Scientist: This site on UPF0235 protein E3J40_04600, from a Dehalococcoidia bacterium, mixes greasy side chains with charged and polar ones. How does a minibinder cover the former without stranding the latter away from water?

The target is: MEKEQVIVWVRVQPNASRNEVLGFKNGVLRVRIAAPPIKGKANQELIQYFSHILGIKKSTLTIAKGTTSKRKALGISGLTPDQVREQLAKLAMPKKGRPPV

The starting binder is: GESDYLWFQIMMMKPGPGDKAYGEVPVYDPKGKVYPLPGVLVREDMFNESLEKEMQKIINKYAKKPKFDQKELSKEIKKLLKKYQ

Backbone model:
Amino acid sequence: MEKEQVIVWVRVQPNASRNEVLGFKNGVLRVRIAAPPIKGKANQELIQYFSHILGIKKSTLTIAKGTTSKRKALGISGLTPDQVREQLAKLAMPKKGRPPV
Amino acid sequence: GESDYLWFQIMMMKPGPGDKAYGEVPVYDPKGKVYPLPGVLVREDMFNESLEKEMQKIINKYAKKPKFDQKELSKEIKKLLKKYQ
């Protein structure tokens, strides 16, 4: 097996004032992206944001499905499945006293 | 009522070219503890908003119980998944 890819479903809220992971809702990671929903710009910002917060190269991140949709399949090949699970759990962990939505 | 909330993560894995993706459904509590659901495997083409909502509804039911029963949760999720085969 030469390449392994972990796919995580995200829902993108574009035109945000800052990039922000909001948490999981119904199994989908909700993310605010500080870019307009103009062809490719929000996707490029999403990739750059996750490259930064996961500490992996942009080339190991792809939009596997939903290029023109708010609900996207983010492909991650720069981390193992266990690393992805651990990193996303930390990023999406709710703040004390605040329910995830 | 806000401190006992569970959520799940969809994690699809594609082992290699030509292989079909399959997904695991880990469940998390507010302290970040991970509860794997053994034997719960999903295919990528089964996921949609309806399945996701029904799955969260079941998880919410178990989150409200005085004692979290991971084994019974797994059974109920498997039963749900059979409806989507």
């Amino acid at each position: 097996m030469e390449k392994e890819q972990v796919i995580v479903w995200v829902r993108v809220q574009p035109n945000a004032s800052r990039n922000e992971v909001l948490g999981f809702k119904n199994g989908v990671l909700r993310v605010r992206i500080a870019a307009p929903p103009i062809k490719g710009k929000a996707n490029q910002e999403l990739i750059q944001y996750f490259s930064h917060i996961l500490g992996i190269k942009k080339s190991t991140l792809t939009i596997a499905k939903g290029t023109t949709s708010k609900r996207k399949a983010l492909g991650i090949s720069g981390l193992t499945p266990d690393q992805v699970r651990e990193q996303l759990a930390k990023l999406a962990m709710p703040k004390k006293g605040r329910p995830p939505v | 009522g806000e401190s006992d909330y569970l959520w799940f993560q969809i994690m699809m894995m594609k082992p290699g070219p030509g292989d079909k993706a399959y997904g695991e459904v880990p469940v998390y509590d507010p302290k970040g503890k991970v509860y794997p659901l053994p034997g719960v495997l999903v295919r990528e083409d089964m996921f949609n908003e309806s399945l996701e909502k029904e799955m969260q509804k079941i998880i919410n039911k178990y989150a409200k119980k005085p004692k979290f029963d991971q084994k019974e949760l797994s059974k109920e999720i498997k039963k749900l998944l059979k409806k989507y085969q």

Colleague: All structures and binding effects here are computed predictions, not measurements. The starting binder has no reliable placement on the target, so its residues have no assignable contacts.

Scientist: What does M13L+N48Q+E49L do, across the binder's first strand, a loop and its first helix?

Colleague: Predicted affinity falls. The placement remains uncertain, so contacts cannot explain why.

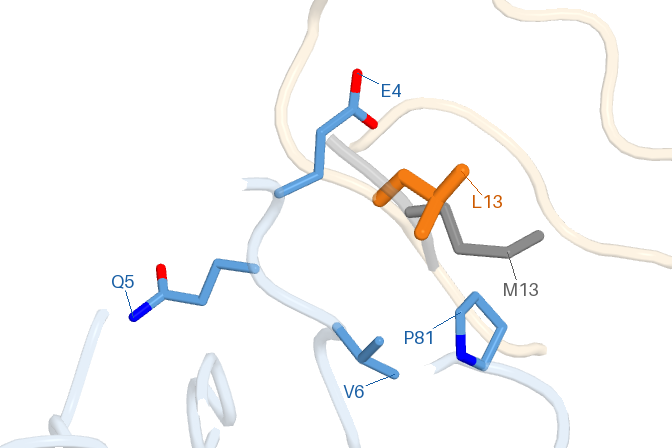
M13L near target Q5, V6 and P81, with the old side chain gray, the new one orange and target residues blue. Throughout, dashed lines are the polar contacts of just the one model drawn; only those that persist from model to model count as bonds in the text.

Scientist: And F8Q, which makes an aromatic loop residue polar?

Colleague: Predicted affinity is lower, again without a settled pose. Losing a surface that could be buried may be the cost.

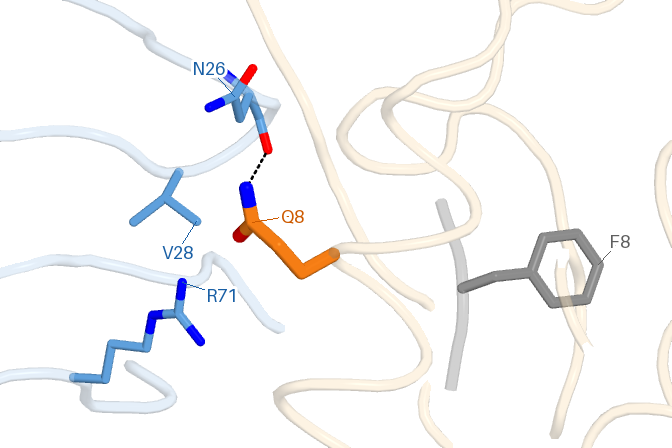
F8Q near target N26, V28 and R71, with the old binder laid onto the new pose.

Scientist: What about reversing a loop charge with K65E?

Colleague: Predicted affinity is essentially unchanged, and no clear docking emerges.

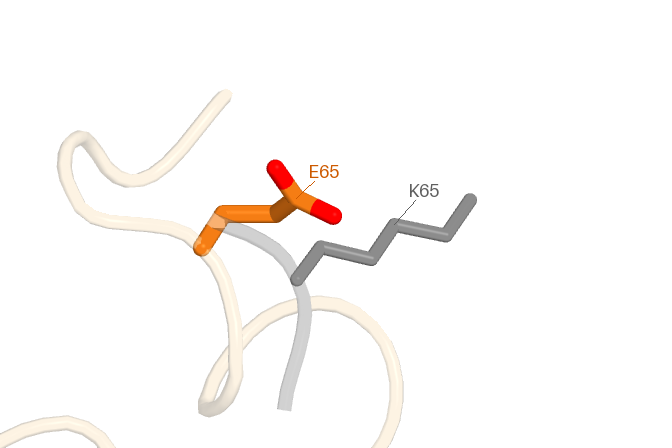
K65E, with no target residue close enough to draw.

Scientist: How does M13F+K14V+Y28F fare, making the first two strands more hydrophobic?

Colleague: Predicted affinity stays about level, although contacts appear. Binder F13 rests on target P81, and F28 on target R85 and A89. Binder V14 pairs its backbone with target Q5 and touches target I7. These contacts bring no clear gain, so the edits are dropped.

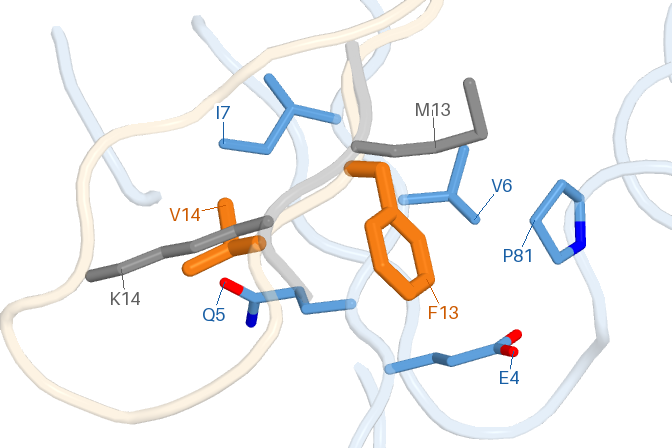
M13F+K14V near target Q5, I7 and P81.

Scientist: And G16M, giving a flexible loop position a side chain?

Colleague: Predicted affinity hardly moves, and the pose is unresolved. The starting sequence remains the working design.

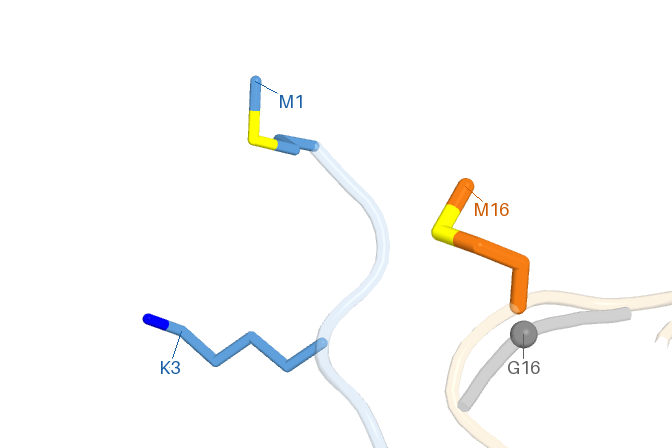
G16M near target M1 and K3.

Scientist: What of S3P+M11V+K14R, at two loop positions and in the first strand?

Colleague: Predicted affinity rises sharply, and this becomes the working design. Binder V11 nestles among target V8, P81, V84 and R85, with a backbone hydrogen bond to that arginine. Binder R14 pairs backbones with target Q5 and leans on target I7, while P3 has no steady partner. Compact, branched valine plausibly suits that largely nonpolar pocket, but no edit can be credited alone.

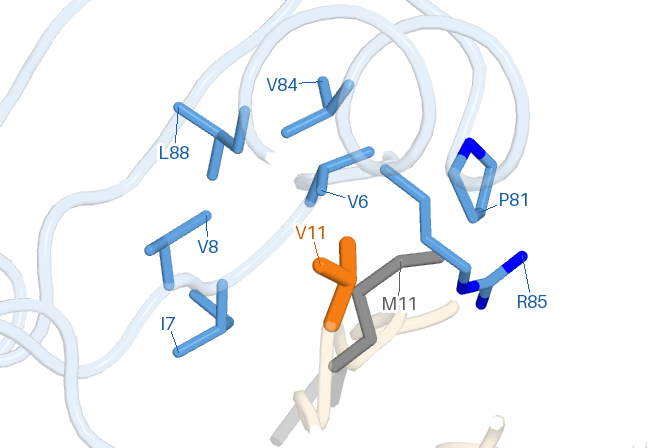
M11V among target V8, P81, V84 and R85.

Scientist: What happens with P17R+F47Y+E52D?

Colleague: Binder P17 touches target K3, and F47 lies on target W9 and V28, its backbone bonding to target R71. In the helix, E52 touches target N26 and V28 and forms a salt bridge with target R71. With the edits, predicted affinity falls steeply and the defined pose disappears. A buried hydroxyl, a shorter acid or a loosened loop could each be responsible.

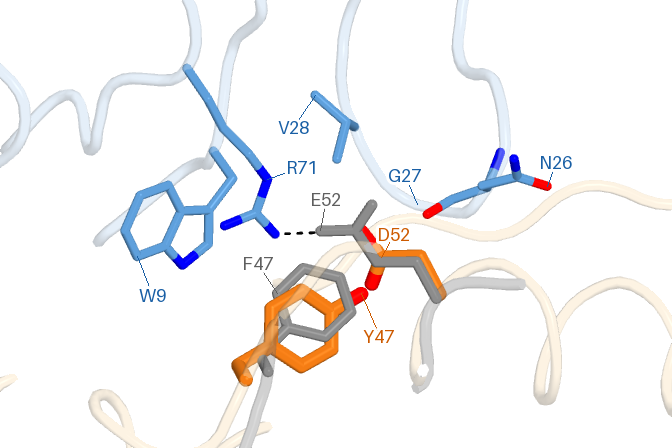
F47Y+E52D near target W9, N26, V28 and R71.

Scientist: And Y5Q+G16Y+G32L?

Colleague: Binder Y5 lies against target R98, while G16 and G32 only graze target K3 and M93, respectively. Predicted affinity is far lower, with no dependable placement. Replacing glycines may strain the fold, or the lost ring may matter.

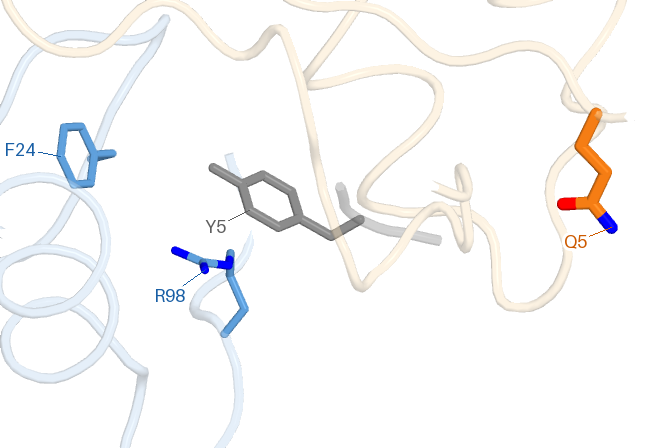
Y5Q near target F24 and R98, with the variant laid onto the earlier pose.

Scientist: What does E52T do alone?

Colleague: It removes the glutamate that bridges to target R71. Predicted affinity increases, and the edit joins the working design. Binder T52 touches target N26 and hydrogen-bonds to its backbone. Elsewhere, binder R14 leaves target I7, F47 loses its bond to target R71, and E49 loses a salt bridge to target R11. A small hydroxyl group may be cheaper to take out of water here than a carboxylate, outweighing those losses.

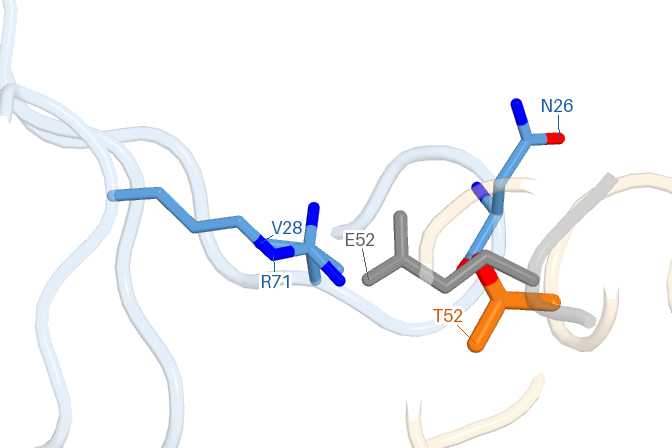
E52T near target N26, V28 and R71.

Scientist: How about W7V+M12L+P17E?

Colleague: Binder W7 covers target F24 and A89, M12 pairs backbones with target I7, and P17 brushes target K3. Predicted affinity decreases greatly, leaving the docking uncertain. Valine probably cannot cover what tryptophan does, though the other edits may contribute.

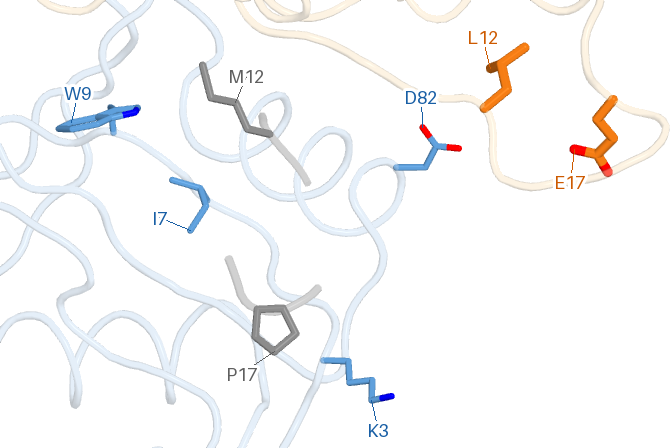
M12L+P17E near target K3, I7 and W9, with the variant laid onto the earlier pose.

Scientist: And F8E+F47Y+T52Y?

Colleague: Binder F8 sits against target N26 and G27, F47 against target W9 and V28, and T52 bonds to target N26. Predicted affinity is much lower, and no clear pose survives. Adding charge and bulk around target N26 could be disruptive. Both variants containing F47Y fare badly, but neither isolates it.

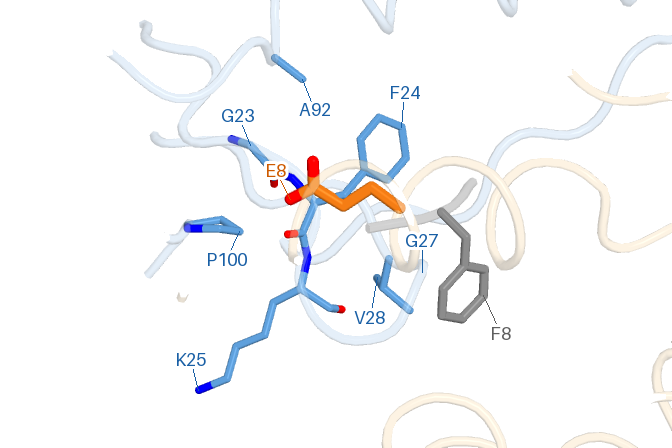
F8E near target F24, G27 and V28, with the variant laid onto the earlier pose.

Scientist: What about M12I+R14Y+P15T, along and just beyond the first strand?

Colleague: Binder M12 and R14 pair with the backbone of target I7 and Q5, and P15 skims target K3 and E4. Predicted affinity falls a long way. Both pairings persist, while binder V11 gains contact with target V6 and loses its hydrogen bond to target R85. The strand may shift, but these modest changes hardly explain so large a drop.

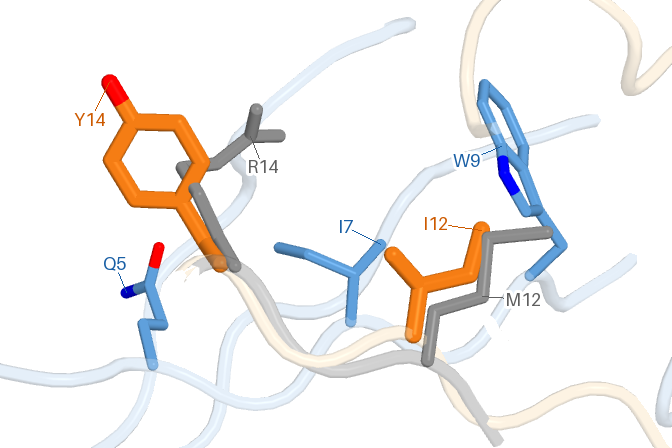
M12I+R14Y near target Q5, I7 and W9.

Scientist: And E44S?

Colleague: This loop glutamate forms a salt bridge with target K65. Predicted affinity decreases sharply, and the binder loses its defined placement. Serine has neither the charge nor the reach, so this lone edit suggests that the bridge is an important anchor.

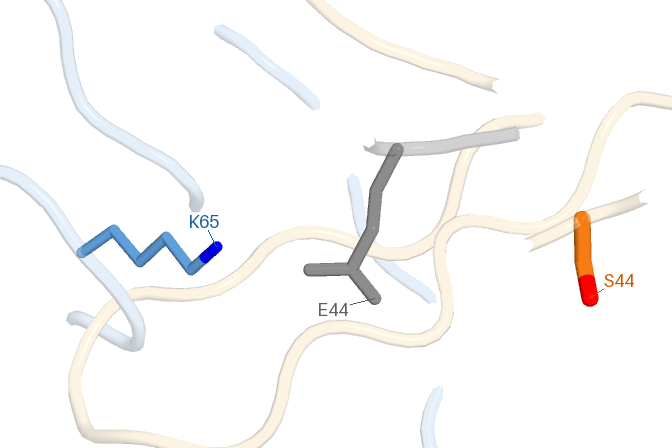
E44S near target K65, with the variant laid onto the earlier pose.

Scientist: What comes of R14Y+P17R+F47L?

Colleague: Binder R14 pairs with target Q5, P17 grazes target K3, and F47 spans target W9 and V28. Predicted affinity is lower. Binder Y14 keeps the pairing and adds target I7, R17 brushes target E2, and L47 reaches only target W9. Leucine may cover too little, although the other two edits also occur in earlier losing variants.

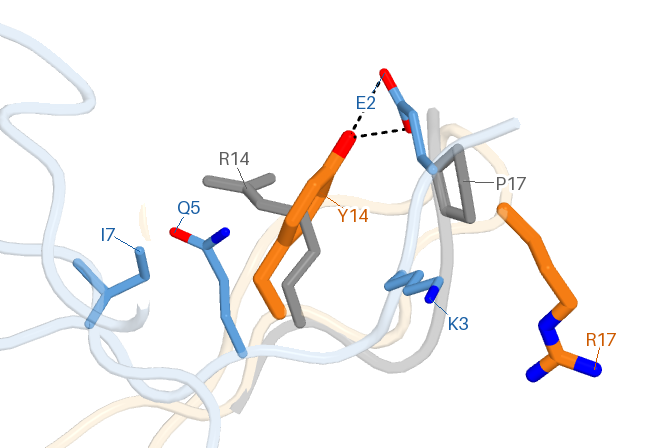
R14Y+P17R near target E2, K3, Q5 and I7.

Scientist: And Q9I?

Colleague: This loop glutamine touches target F24 and R85, hydrogen-bonding to the arginine's backbone. Predicted affinity decreases. Binder I9 contacts target F24 and A89, and R14 regains target I7. Isoleucine's side chain cannot form that hydrogen bond, and the new packing apparently fails to compensate.

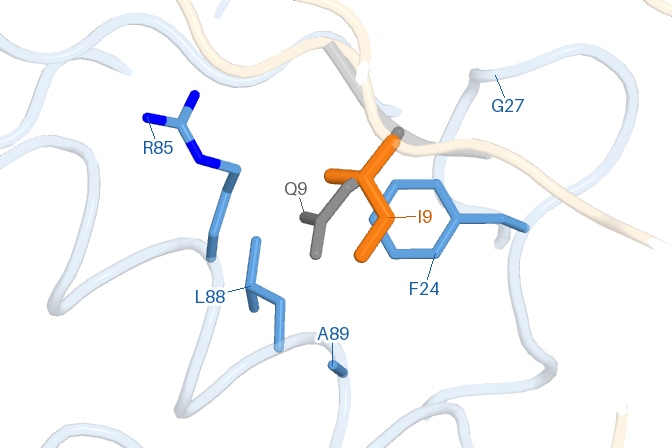
Q9I near target F24, R85 and A89.

Scientist: What does M12F do?

Colleague: Binder M12 meets target I7 through its backbone. Predicted affinity is about the same, so methionine stays. The ring adds packing against target I7 and W9, and binder E44 gains contacts with both. However, binder V11 loses its bond to target R85, and R14 its packing against target Q5. Gains and losses may cancel.

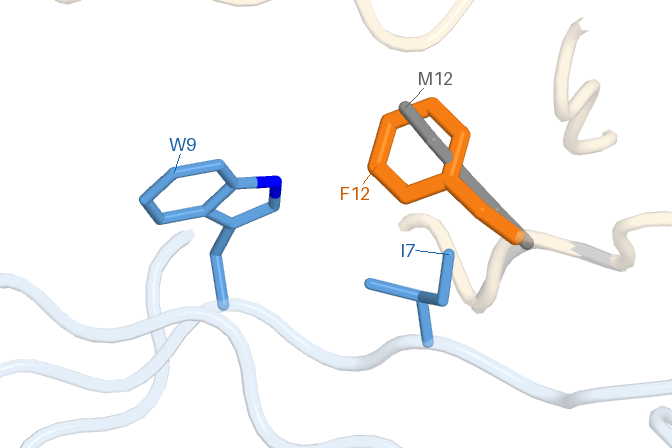
M12F near target I7 and W9.

Scientist: Which design is best overall?

Colleague: The one carrying S3P+M11V+K14R+E52T, with a confidently modelled interface and far higher predicted affinity than the start: GEPDYLWFQIVMMRPGPGDKAYGEVPVYDPKGKVYPLPGVLVREDMFNESLTKEMQKIINKYAKKPKFDQKELSKEIKKLLKKYQ

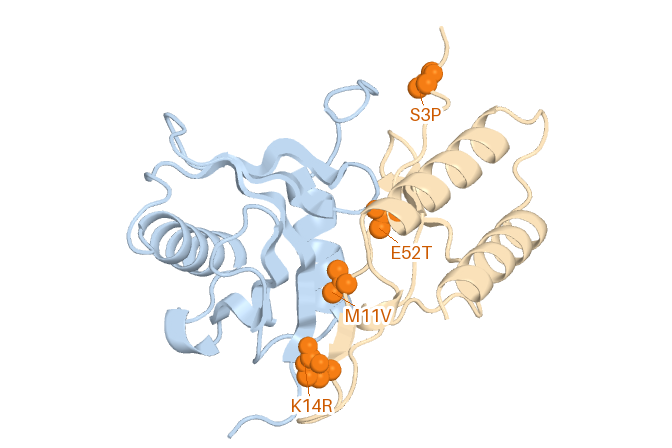
The final complex, with the target pale blue, the binder pale orange and side chains that differ from the start as orange spheres.

Scientist: So what does this target want from a binder?

Colleague: The predictions favor a strand whose positions 12 and 14 pair with the backbone of target I7 and Q5, preceded by a compact hydrophobic residue at 11. They also favor aromatics at binder 7, 8 and 47, covering target F24, N26 and W9, respectively, though all these side-chain preferences rest on combined edits.

Single edits give firmer support to the polar positions: an acid at binder 44 for target K65, glutamine at 9 for the backbone of target R85, and threonine at 52 for the backbone of target N26. Avoid removing that acid or trading the glutamine's hydrogen bond for grease, and be wary of shrinking the aromatics. Extra contacts alone need not raise predicted affinity.